# Editing a minibinder against a zinc/iron-chelating domain-containing protein

The starting design is a 91-residue minibinder that rests mainly through its third and fourth helices on a zinc/iron-chelating domain-containing protein from the PVC group. Every structure and binding verdict here comes from computation, not experiment.

Target sequence: MVNQEILDRFKCSGCGECCRWTGSVLLTKADIPRMASLLGTSEQEFIDAHTRLAPNRKQLALLDQSDGSCAFLQGDRCSIYEARPEQCRTFPFAWSVREGCPELDKLLAEQKNIEQHAGNP

Starting binder: SLNKVEKTDFDSLDELIDYIVKFFYKKAGLEKKYVDRIEKLLIDFKNGKISDKTIRKEMYKIFDSQPKMSSDNRIEGFFLLKLFIDMVQNQ

Modelled complex:
Amino acid sequence: MVNQEILDRFKCSGCGECCRWTGSVLLTKADIPRMASLLGTSEQEFIDAHTRLAPNRKQLALLDQSDGSCAFLQGDRCSIYEARPEQCRTFPFAWSVREGCPELDKLLAEQKNIEQHAGNP
Amino acid sequence: SLNKVEKTDFDSLDELIDYIVKFFYKKAGLEKKYVDRIEKLLIDFKNGKISDKTIRKEMYKIFDSQPKMSSDNRIEGFFLLKLFIDMVQNQ
């Protein structure tokens, strides 16, 4: 979907917008110890306090706040950024969206503008 | 994916209990006495004899006593417990 030239230029600004997207932040088994360690909890405590069954009922997901955003969004930043789940850390390289990430959206818009003006330096 | 449980579509609570018992005995490698204790807890919870708080407390005690259980199997066990409790409470 997103071409490699865009991916090579992508830099996450930490803006927290992806934490507002609808859907579930799905957890791998390896995500649990990493996040629990960051928060200073046991794995049991982390699972009890910060996860729910994902809608697919095949894995755990992070809780959401009442407004639908991820429970770890504080203001405009992810409070667990350094330990964030594999799903979050691999965007947009392993998966992507058509729009909604400000940094990716900027790159896509810049590429379109360049293509429209190709040959007119 | 490392994050997925192999089977999550159960037709009945009894089928899920059998799956959980087999998981702890065969995959997680717990001794029979602990597997029997787990099975009794699941049945008692299904039948309303113990509370959500009680089954969680007792299962966590068993998990904590199992130094040989891998982290992956421990996390899968917590997931299966969460699934079981959800299924009982939403029956």

On binder helix 4, I75, F78 and F79 cover a target surface where nonpolar I32, I47, L53 and L60 lie among charged and polar side chains. Helix 3 faces target Q44 and D48. Each candidate edits the best binder so far, called the reference, and is compared with it.

## Candidate 1: R74K + F79K

On helix 4, R74 grazes target E43, while F79 lies against target L53 and R57 through L60. How do two lysines fare?

Result: The candidate ranks worse and cannot be placed reliably on the target. Losing the aromatic ring is a plausible cause, though neither edit is tested alone.

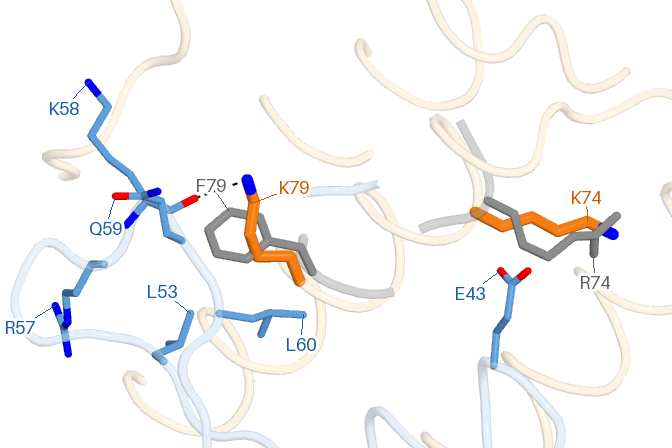
F79K and R74K, with old side chains gray, new ones orange, and target residues including E43, L53 and L60 blue. These views use one predicted model apiece and draw its polar contacts as dashes; the text follows the consensus of the predictions, so the two can differ.

## Candidate 2: F78D + F79V

Binder F78 rests on target Q44 and I47, and F79 reaches target L53 and L60. What follows when they become aspartate and valine?

Result: The pair is predicted to impair binding, and the pose is uncertain. Removing both rings probably leaves nonpolar target surface poorly covered.

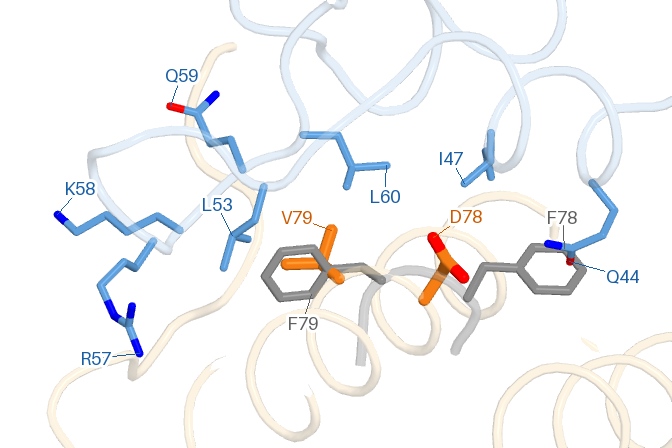
F79V and F78D with target Q44, I47, L53 and L60.

## Candidate 3: L2Q + I75F

L2, in the binder's N-terminal loop, has no consistent partner. I75 touches target K29, I32 and P33. Where do glutamine and phenylalanine leave the design?

Result: It comes out behind in the prediction. With no dependable pose, contacts cannot explain the loss or assign it to either edit.

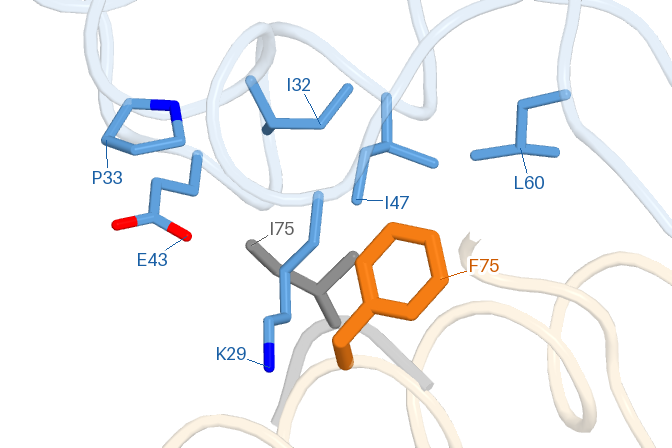
I75F with target K29, I32 and P33.

## Candidate 4: R56D + D72L

R56 on helix 3 forms a salt bridge with target D48, and D72 on helix 4 lies against target K29. What comes of reversing one charge and removing the other?

Result: This is a poorer predicted binder, with no clear placement. Aspartate may repel target D48, and leucine gives up a possible attraction to target K29.

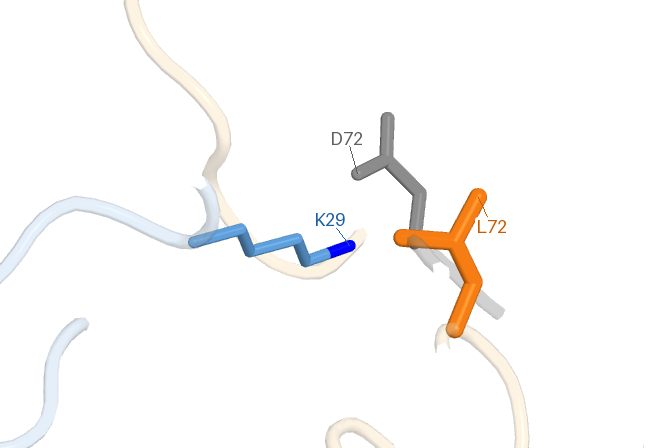
D72L with target K29.

## Candidate 5: K4R + K82N

Binder loop residue K4 brushes target K58 and Q59, while K82 on helix 4 meets target I47, R52 and L60. How do arginine and asparagine compare?

Result: They bring a predicted loss and leave the pose unresolved. Asparagine may be too short to replace K82, but K4R could also contribute.

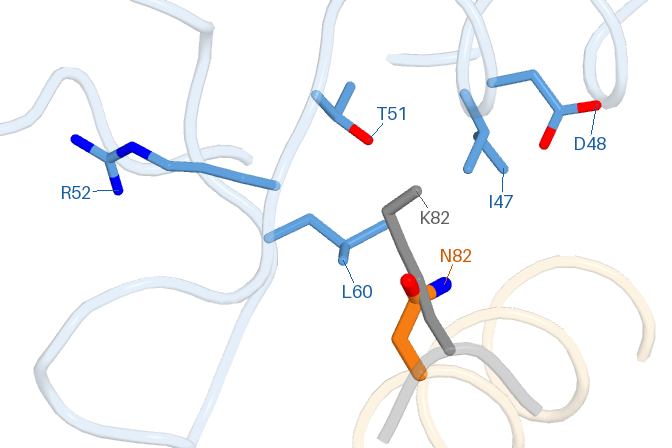
K82N with target I47, R52 and L60.

## Candidate 6: Y60I

Y60 on helix 3 sits against target Q44 and D48, hydrogen-bonding to the latter. What does a smaller side chain without a hydroxyl do?

Result: The candidate ranks far better, and Y60I enters the reference. I60 touches both target residues without the hydrogen bond. Binder F63 now meets target Q44, and binder R56 settles against target D48. Binder K27 no longer sits near the like charge of target K29, although binder D64 approaches target E45. A compact nonpolar side chain seems to let helix 3 seat better.

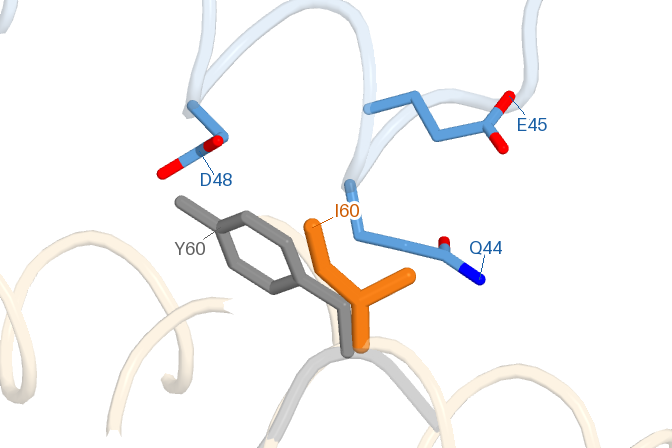
Y60I with target Q44, E45 and D48, the old binder overlaid on the new pose.

## Candidate 7: I75F

Binder I75 now contacts target K29, I32 and I47. How does phenylalanine fare by itself in this reference?

Result: The ranking is about level, so I75 stays. F75 touches target K29, I32 and L60, and binder R74 meets target E43. The site apparently has room for a ring. Candidate 3 carries both L2Q and Y60, so either could account for its different outcome.

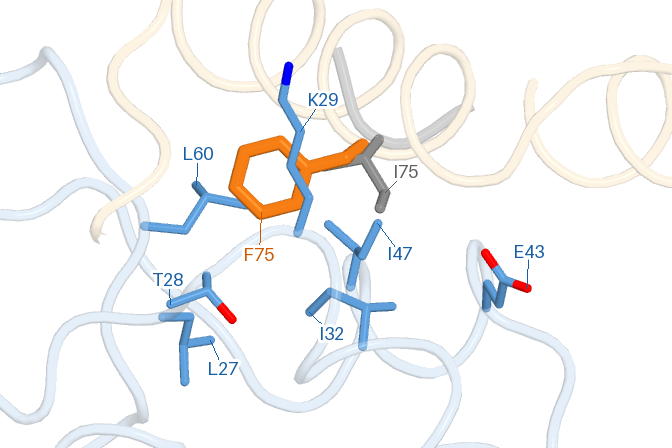
I75F with target K29, I32, I47 and L60.

## Candidate 8: I60N

Binder I60 lies across target Q44 and D48. How does polar asparagine, similar in size, suit these polar neighbors?

Result: It comes out far behind in the prediction. N60 keeps target Q44 but loses D48, and binder F63 and D64 both lose their hold on Q44. New contacts elsewhere, including a salt bridge from binder R74 to target E43, do not compensate. Polar residues also have carbon surfaces, which isoleucine probably fits better.

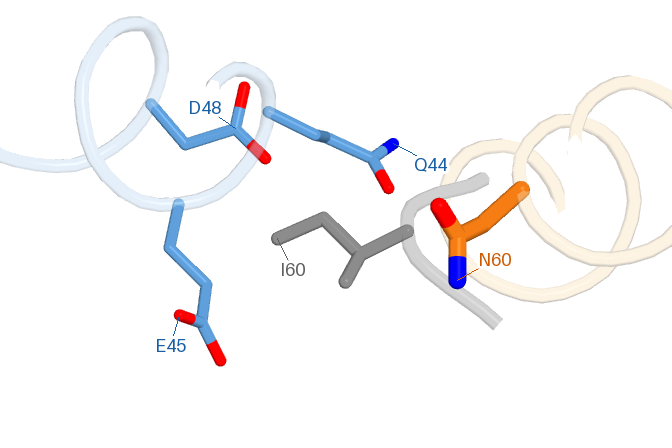
I60N with target Q44, E45 and D48.

## Candidate 9: R56Y + F79W

Binder R56 pairs with target D48, and F79 covers target L53 and R57 through L60. What happens with tyrosine and the larger tryptophan?

Result: The design ranks worse, and its pose moves. Y56 touches target Q44 and D48 without a salt bridge. W79 leaves target L53, R57 and K58 for L27 through K29 and I32, while binder I60, F63 and D64 lose contacts. Added bulk, lost charge or both may unseat helix 3.

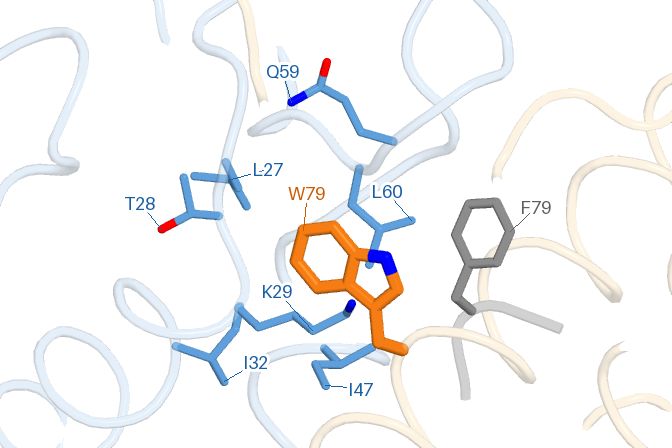
F79W with target L27, K29, I32 and L60.

## Candidate 10: D64L

D64 on helix 3 hydrogen-bonds to target Q44 but sits near the like charge of target E45. Leucine removes both features. Which way does the balance tip?

Result: The edit is predicted to impair binding. L64 only skims target S42, although binder R74 gains a salt bridge to target E43. The hydrogen bond appears to be worth more than relief from repulsion.

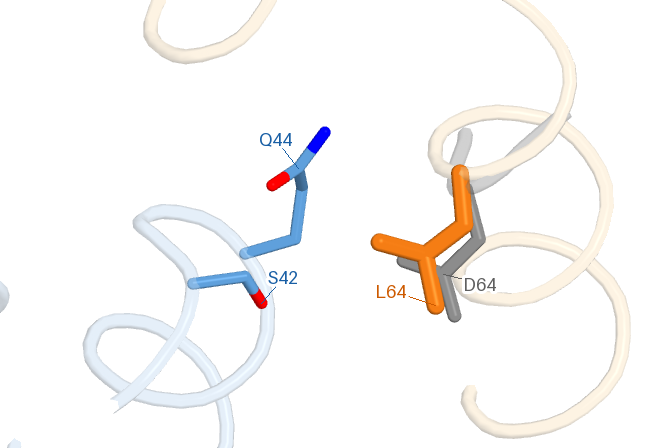
D64L with target S42 and Q44.

## Candidate 11: F63Y

F63 on helix 3 leans on target Q44. What does adding a hydroxyl do?

Result: The predicted loss is large. Y63 still touches target Q44, so the contacts do not explain it. One possibility is that the hydroxyl is buried without a partner.

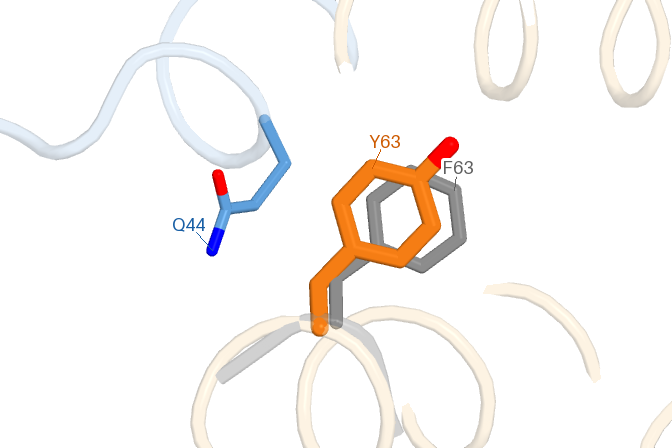
F63Y with target Q44.

## Candidate 12: I75V + L83Q

On helix 4, I75 contacts target K29, I32 and I47, while L83 lightly touches target L53 and R57. How do a shorter valine and a polar glutamine fare?

Result: The candidate ranks far worse and sits differently. V75 trades target I47 for E43. Binder Q83 and D86 hydrogen-bond to the target backbone at K58 and L53, respectively, but binder I60 loses target D48 and binder D64 loses target Q44. The new bonds probably cannot repay the disturbed fit, and either edit could be responsible.

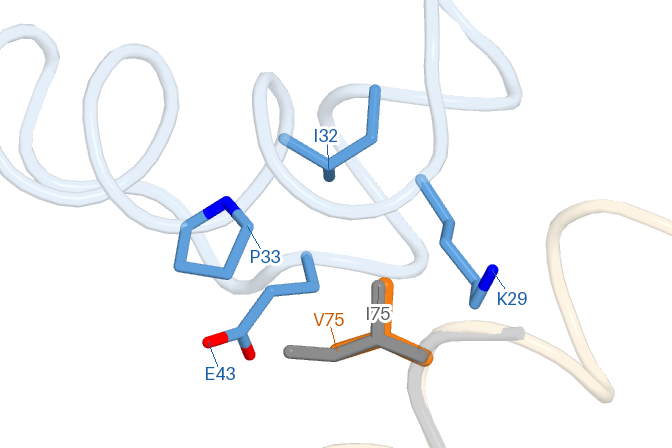
I75V with target K29, I32, P33 and E43, the old binder overlaid on the new pose.

## Candidate 13: L2N + K4F

In the binder's N-terminal loop, L2 has no regular contact and K4 lies against target K58 and Q59. What do asparagine and phenylalanine change?

Result: This is a better predicted binder, and both edits join the reference. N2 touches target Q59. F4 spreads over target L27, T28, K29, Q59 and L60, and its backbone hydrogen-bonds to that of target K58. Binder I75 adds target P33 and E43, while binder F79 loses target R57. A ring plausibly suits this lysine-flanked patch better than another positive charge, though the gain belongs to the pair.

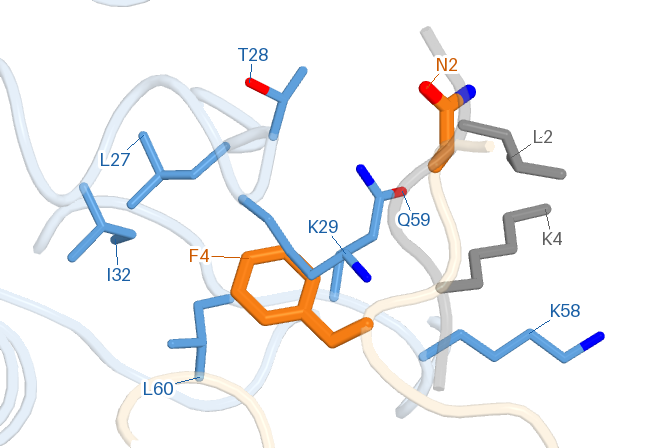
K4F and L2N with target L27, T28, K29, K58, Q59 and L60.

## Candidate 14: K82L

Binder K82 rests on target I47 and hydrogen-bonds to the target backbone at I47 and T51. What happens with leucine, whose side chain cannot make those bonds?

Result: The prediction is essentially unchanged, and K82 stays. L82 makes only glancing contact with target I47, T51, L53 and L60. Lysine's bonds may do little more than repay the cost of shedding water.

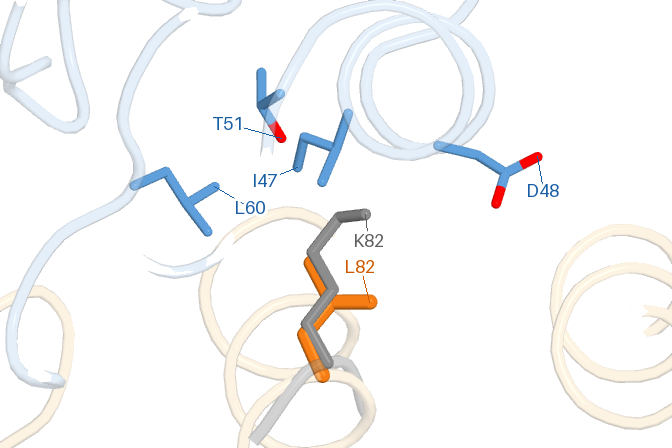
K82L with target I47, T51 and L60.

## Candidate 15: E76S

E76 on helix 4 forms a salt bridge with target K29. How does short, neutral serine compare?

Result: Serine ranks worse. S76 hydrogen-bonds to target K29, which also gains a salt bridge from binder D72 and a backbone hydrogen bond involving binder F4. These apparently do not replace glutamate's charge and reach.

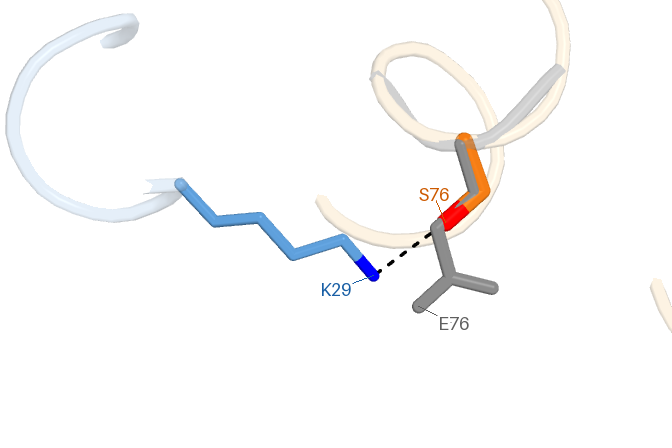
E76S with target K29.

## Candidate 16: I75K + F79N

Binder I75 touches target K29, I32, P33, E43 and I47, while F79 covers target L53 and K58 through L60. What follows from lysine and asparagine here?

Result: The pair falls far behind in the prediction, with no trustworthy pose. Polar groups probably suit this largely nonpolar patch poorly, and lysine may also repel target K29.

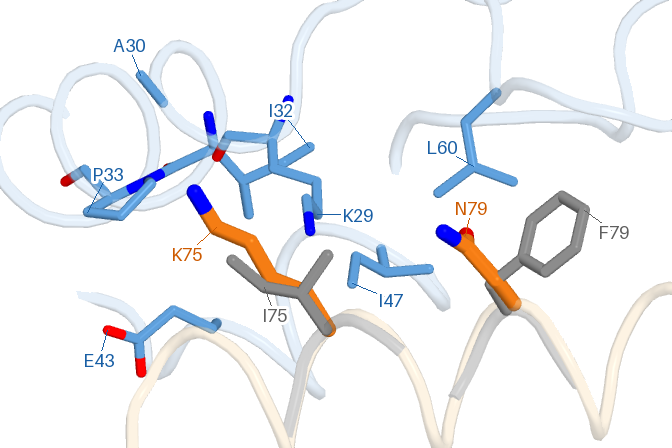
F79N and I75K with target K29, I32, I47 and L60, the variant overlaid on the earlier design's pose.

## The design with L2N + K4F + Y60I

Candidate 13 is the best overall. It ranks far better than the start, and its interface is predicted with confidence.

Final binder: SNNFVEKTDFDSLDELIDYIVKFFYKKAGLEKKYVDRIEKLLIDFKNGKISDKTIRKEMIKIFDSQPKMSSDNRIEGFFLLKLFIDMVQNQ

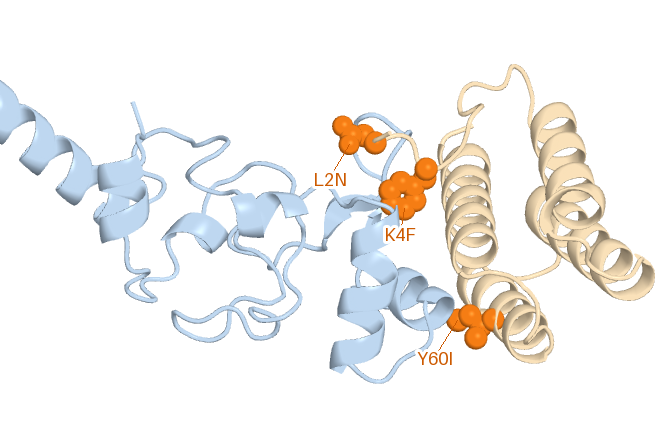
The final complex, with the target pale blue, the binder pale orange and side chains that differ from the start as orange spheres.

## What this target wants from a binder

The predictions favor nonpolar cover over target I32, I47, L53 and L60, supplied by binder I75, F78 and F79. Phenylalanine also serves at position 75 alongside I60. In the binder's loop, F4 with N2 extends the interface toward target L27 and Q59.

Opposite target Q44 and D48, they favor compact, nonpolar I60, phenylalanine at 63 and hydrogen-bonding D64. The favored design also pairs binder E76 with target K29, R56 with target D48 and D86 with target R57, though only E76 is tested alone. Binder position 82 accepts lysine or leucine.

The predictions argue against tyrosine or asparagine at binder position 60, tyrosine at 63, leucine at 64 and serine at 76. Every candidate replacing R56, F78 or F79 also falls behind, always with a second edit present. Extra hydrogen bonds appear to be a poor trade when they come with looser packing along helix 3.